# A two-helix minibinder against a ubiquinone biosynthesis protein

The surface covered by this binder was largely helical and hydrophobic. Leucines and aromatic rings near the target's N-terminus lay beside a second nonpolar patch, with tyrosine hydroxyls and a few charged side chains offering polar partners. The target was a ubiquinone biosynthesis protein from unclassified Synechococcales, and the binder a 63-residue miniprotein that met it with two helices.

Target sequence: MTTLKRYLKSFTDYLYKGEVGDVGYFETTLYGLGLRPEVATQLKTVSPYVMPDLDQLKQLPQGTLGYEYAQYMDRYGLQVAKISDDLLEEAKQQPFALRYILIHDLFHTLLGFDTSYAGELGVQGFITGQNYSRALHLTGPLVQLITMLIRPLQARAISRNFRQGKALGQQAHCVLTFPFEQNWARPIQAIRKELNLPQVSHSLSSQPAVPSLKTVGWKGEASA

Starting binder sequence: SKKEEKKEILKIMLKIFFEKLKQYKEEYKSSGADKEKIDRKIDALIFMVFFVLLYLVVDYFQN

All structures and binding effects here were computed rather than measured, and may be mistaken. Edits always refer to the binder, and target residues are identified as such.

## 1. L45A and M48H

With L45A and M48H in place, the target was predicted to be engaged better than by the starting design. In helix 2, M48 had rested against target L8 and F11. Histidine kept the contact with target F11, added Y14 and hydrogen-bonded to E27, while A45 withdrew from close contact with target L15. Giving a carboxylate a partner in nonpolar surroundings plausibly helped, although neither edit was tested alone. Both were carried forward.

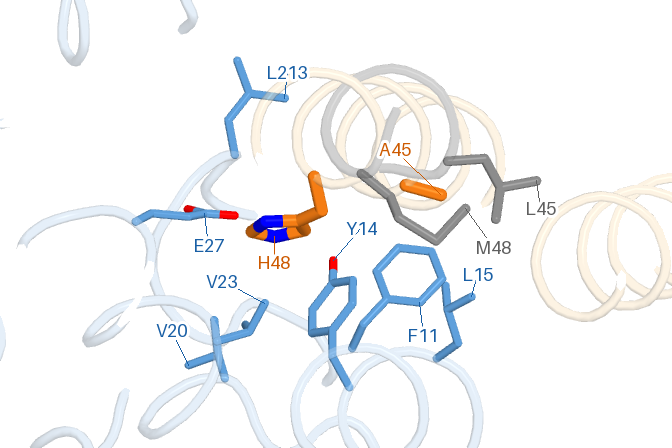
M48H and L45A, with old side chains in gray, new ones in orange, and target residues including F11, Y14, L15 and E27 in blue. These views use one predicted model apiece and draw its polar contacts as dashes; the text follows the consensus of the predictions, so the two can differ.

## 2. A44D and V52I

The mutant carried A44D and V52I; predicted binding was enhanced over the best design so far. A44 had only grazed target Y14, whereas aspartate hydrogen-bonded to target Y117. I52 lay against target Y7 and F11, as valine had. The new polar link or the fuller aliphatic side chain could have contributed, and both edits were kept.

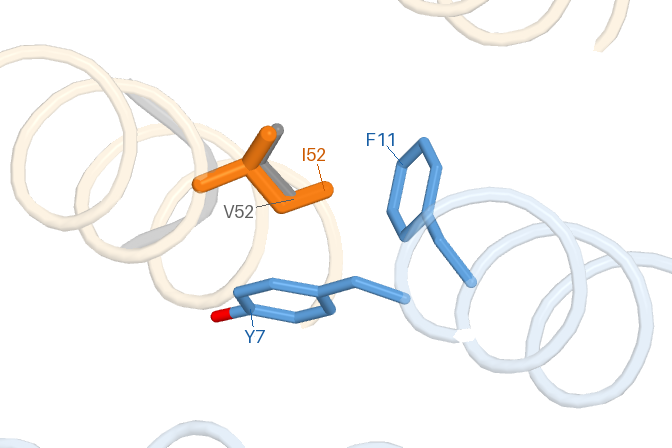
V52I beside target Y7 and F11.

## 3. D44G and A45L

As I read the prediction, D44G with A45L was a non-event for binding. Glycine gave up the hydrogen bonding to target Y117, but binder D43 formed a side-chain bond to that tyrosine, and the restored leucine settled against target F11 and L15. These changes may have offset one another. Neither edit was kept.

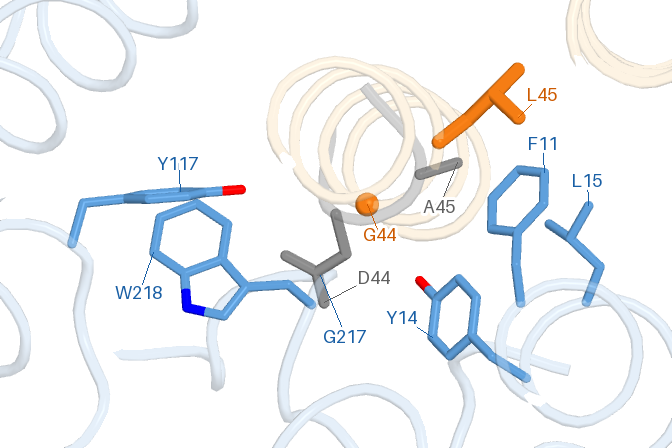
A45L and D44G among target F11, Y14, L15, Y117 and W218.

## 4. I16L and L21I

The I16L and L21I variant was compared with the best design so far, and its predicted binding was judged equivalent. In helix 1, L16 sat closer to target T12 and Y16 than isoleucine had, while position 21 stayed out of the interface. These exchanges between isomers preserved size and hydrophobicity, and were not adopted.

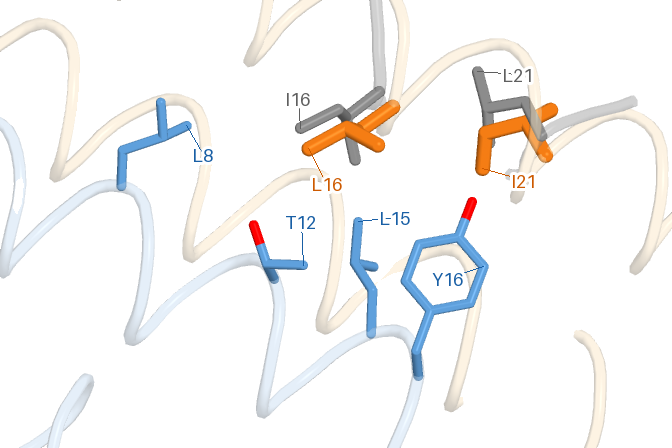
I16L and L21I with target L8, T12, L15 and Y16.

## 5. K41I and D59S

With K41I and D59S in place, modelled engagement was far worse than with the best design so far. Both original residues had made only glancing contacts. I41 gained packing against target L213 and W218, and S59 had no lasting partner. In helix 1, however, binder K20 lost its hydrogen bond to the backbone of target L15. The local contacts did not explain so large a loss, and the pair was dropped.

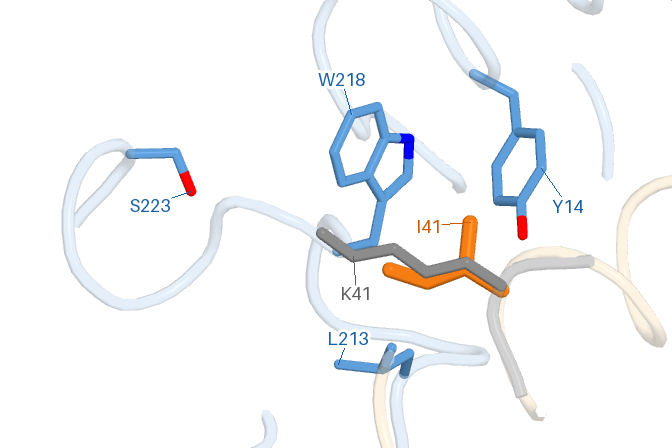
K41I near target Y14, L213, W218 and S223.

## 6. K6F, D39L, L54K and L56I

This mutant combined K6F, D39L, L54K and L56I; computed binding was diminished. K6 and L56 had both leaned on target L4, and neither replacement did. L54K loosened the contact with target L30 and brought a charge near it, while position 39 remained peripheral. Poorer coverage of these target leucines was a likely cause. None of the edits survived.

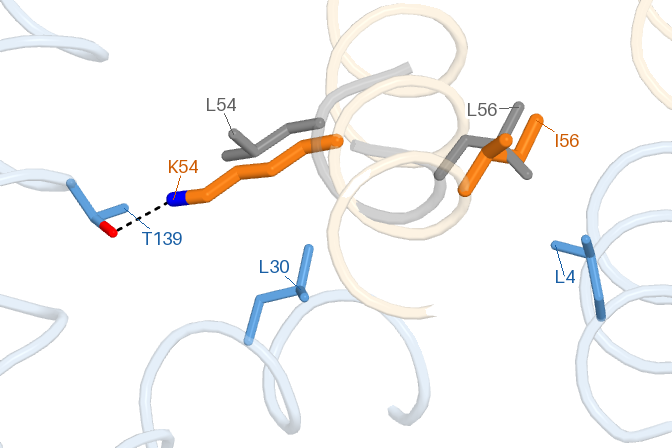
L54K and L56I with target L4, L30 and T139.

## 7. K20M and Y55E

The way I see it, K20M with Y55E was a large loss for predicted binding. Methionine still touched target L15 but could not donate lysine's hydrogen bond to its backbone. E55 remained among target L4, Y7 and L30, putting a carboxylate where an aromatic ring had been. Either the missing bond or the cost of desolvating that charge could have been responsible. Both edits were discarded.

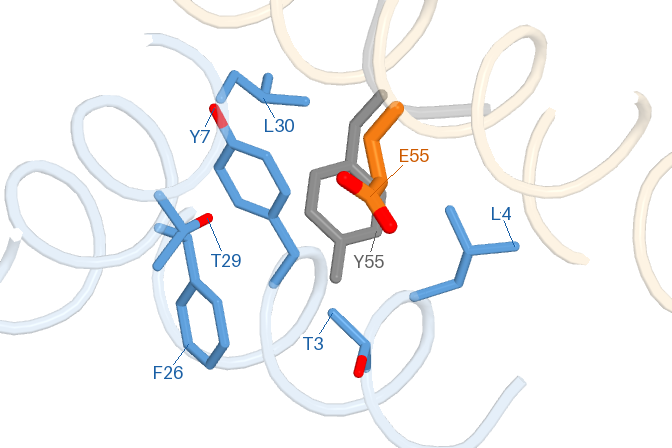
Y55E amid target L4, Y7, F26 and L30.

## 8. I12M, K20R, A45P and F51G

The variant with I12M, K20R, A45P and F51G was weighed against the best design so far, and its modelled binding was judged worse. M12 and R20 preserved their predecessors' contacts. F51G removed a ring that had nestled among target E27, L30, Y31 and V143. P45 reached target Y14 and L15, but proline and glycine both tend to destabilize helices. Lost packing and a weakened helix 2 were both plausible causes, and the set was rejected.

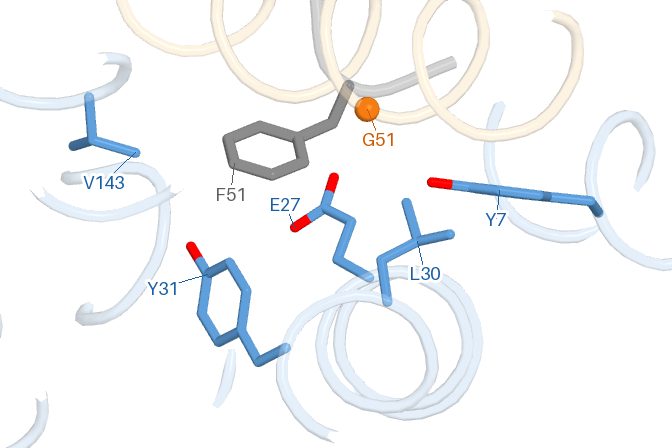
F51G with target Y7, E27, L30, Y31 and V143.

## 9. A45Q and L54E

With A45Q and L54E, the target was expected to be held less well than by the best design so far. Glutamine reached target L15, and glutamate stayed against target L30. Contact persisted, but each edit set a polar group against a leucine, probably with little return for the water it shed. Neither was retained.

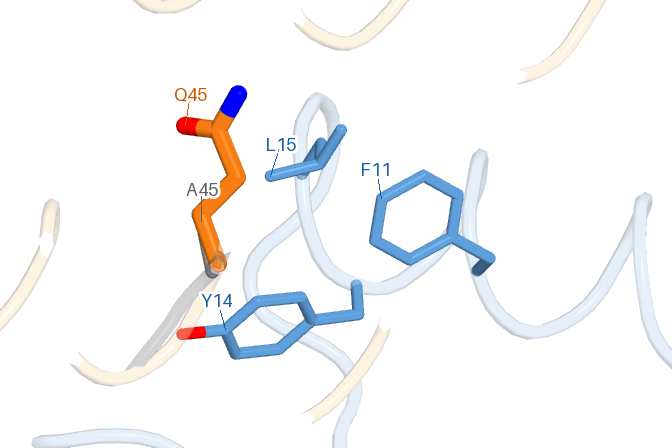
A45Q beside target F11, Y14 and L15.

## 10. K20D and F51Y

The mutant bore K20D and F51Y; predicted binding was greatly diminished. Y51 kept phenylalanine's neighbours and added a hydrogen bond to target Y31. The short, acidic D20 lost the bond to the backbone of target L15 and only brushed target Y16. The contacts pointed toward K20D as the liability, without isolating it. The pair was set aside.

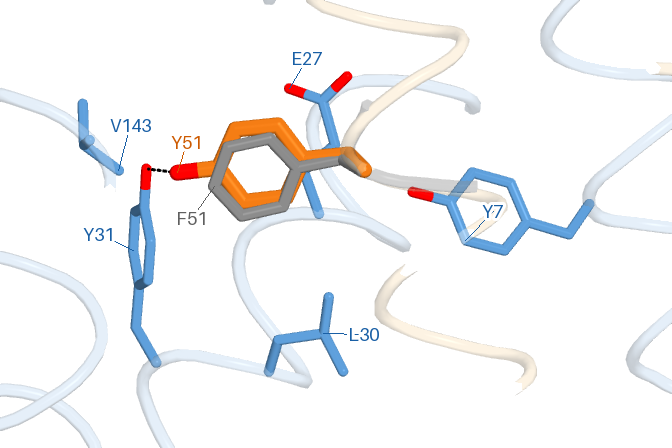
F51Y among target E27, L30, Y31 and V143.

## 11. K20D and R40K

To my eye, K20D with R40K was a heavy loss for computed binding. D20 again let go of target L15. R40 had hydrogen-bonded to the backbone of target T115 and lain against target Y117, whereas lysine merely skimmed target R151. A second large drop involving K20D strengthened the suspicion against it, though R40K might have contributed. The best design so far stood.

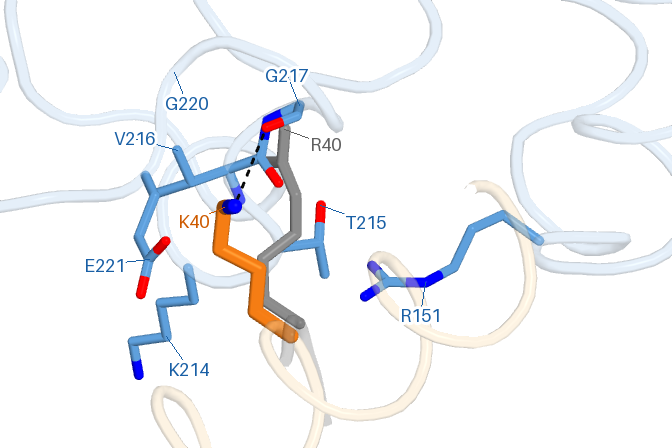
R40K near target R151, V216, G217 and E221.

## 12. D44I and A45E

Set against the best design so far, the D44I and A45E variant was judged worse in predicted binding. I44 traded hydrogen bonding with target Y117 for packing against target Y14 and V216. E45 pressed a charged side chain against target F11 and L15. Since removing D44 had been tolerated in trial 3, the misplaced charge or isoleucine's bulk seemed likelier explanations. Neither edit went forward.

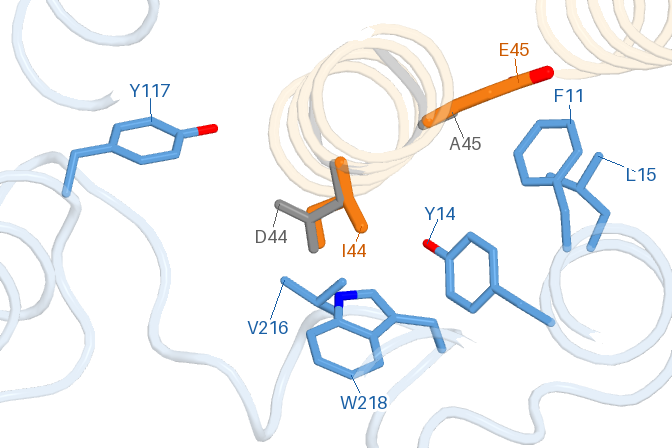
D44I and A45E with target F11, Y14, L15, Y117 and V216.

## 13. Y28K, D43E, F51Y and L56F

With Y28K, D43E, F51Y and L56F in place, the target was predicted to be engaged better than by the best design so far. The longer E43 kept the salt bridge to target R151 and hydrogen-bonded to target Y117 through its side chain. Y51 again bonded to target Y31, this time with binder K20 present. F56 covered target L4 as leucine had, and position 28 stayed clear of the target. No single edit could claim the gain, and all four were carried forward.

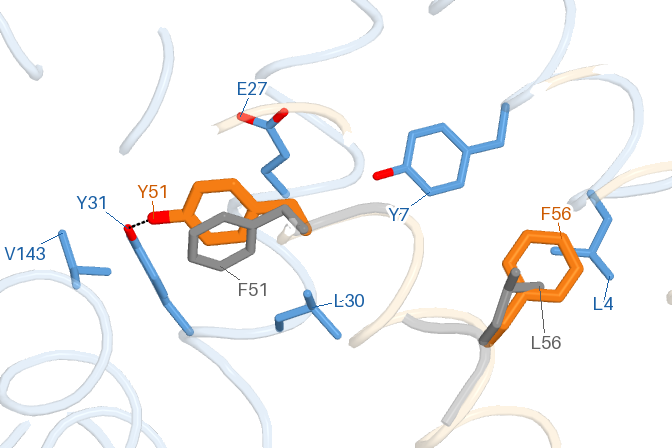
F51Y and L56F with target L4, Y7, E27, L30 and Y31.

## 14. E5T, F50M, L54P and F56V

This mutant contained E5T, F50M, L54P and F56V; modelled binding was sharply diminished. T5 lost a salt bridge to target K5, and M50 kept hold of target I146 but not L142. P54 and V56 scarcely reached target L30 and L4, respectively. Proline may also have distorted helix 2, compounding the thinner packing. All four were dropped.

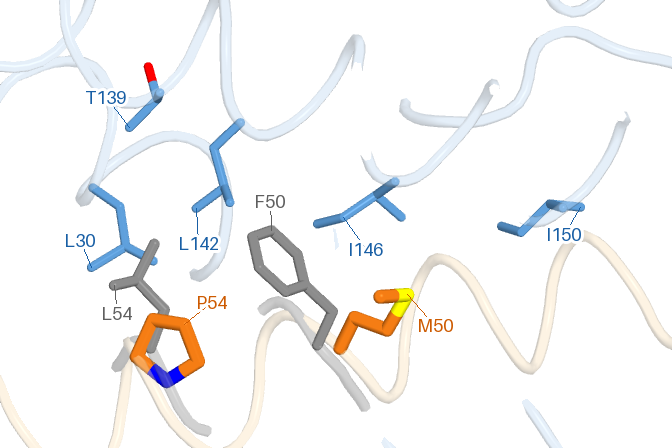
F50M and L54P near target L30, L142 and I146.

## 15. R40E and I46V

In my reading, R40E with I46V left predicted binding about where it was. E40 gave up arginine's packing against target Y117 and L213, while V46, like isoleucine, hardly met target I150. Tolerance of a charge reversal suggested that position 40 mattered little here, further implicating K20D in trial 11. The edits were not kept.

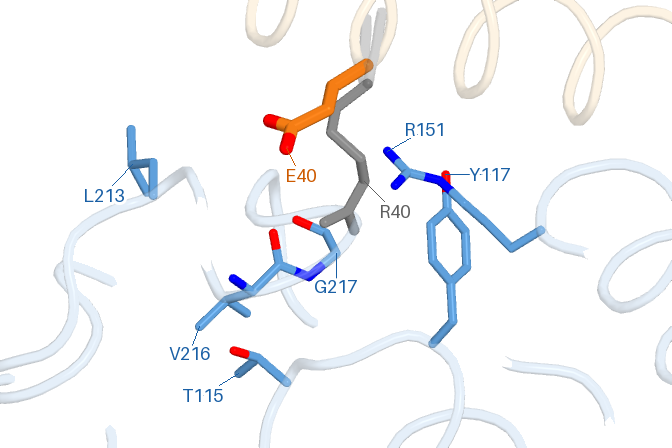
R40E with target T115, Y117, R151 and L213.

## The resulting design

The best design overall came from trial 13 and was predicted to bind far better than the start, with a confidently modelled interface. It carried Y28K, D43E, A44D, L45A, M48H, F51Y, V52I and L56F.

Final binder sequence: SKKEEKKEILKIMLKIFFEKLKQYKEEKKSSGADKEKIDRKIEDAIFHVFYILLYFVVDYFQN

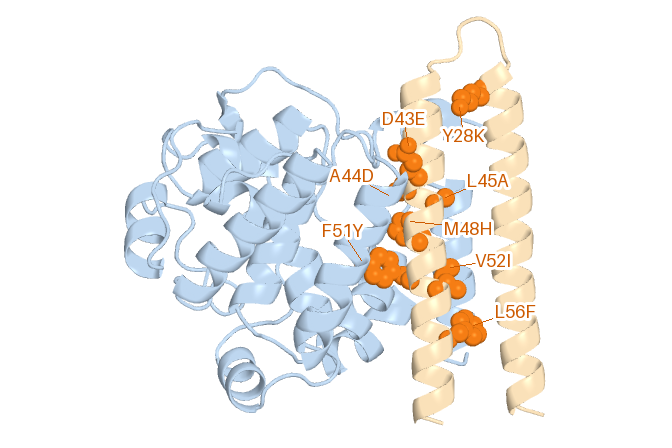
The whole final complex, with the target pale blue, the binder pale orange and side chains that differ from the start as orange spheres.

## What this target wants from a binder

The predictions favored a broad hydrophobic face. Binder I9, I12, M13, I16 and F17 covered the target's N-terminal helix, joined by I52, Y55 and F56. Binder L54 and V58 met target L30, while binder F47 and F50 covered the patch around target I146.

Polar side chains were favored where they had partners: a long donor at position 20 for the backbone of target L15, an acid at 43 for target R151 and Y117, histidine at 48 for target E27, and tyrosine at 51 for target Y31. Alanine or leucine was accommodated at 45, and positions 16, 21, 40 and 46 tolerated some change.

The predictions disfavored designs that removed the donor at 20, stripped the ring from 51, loosened the cover over target L4, put charged or polar side chains at 45 or 54, placed an acid at 55, or introduced proline into helix 2. Because every trial combined edits, these preferences remain inferences about individual positions.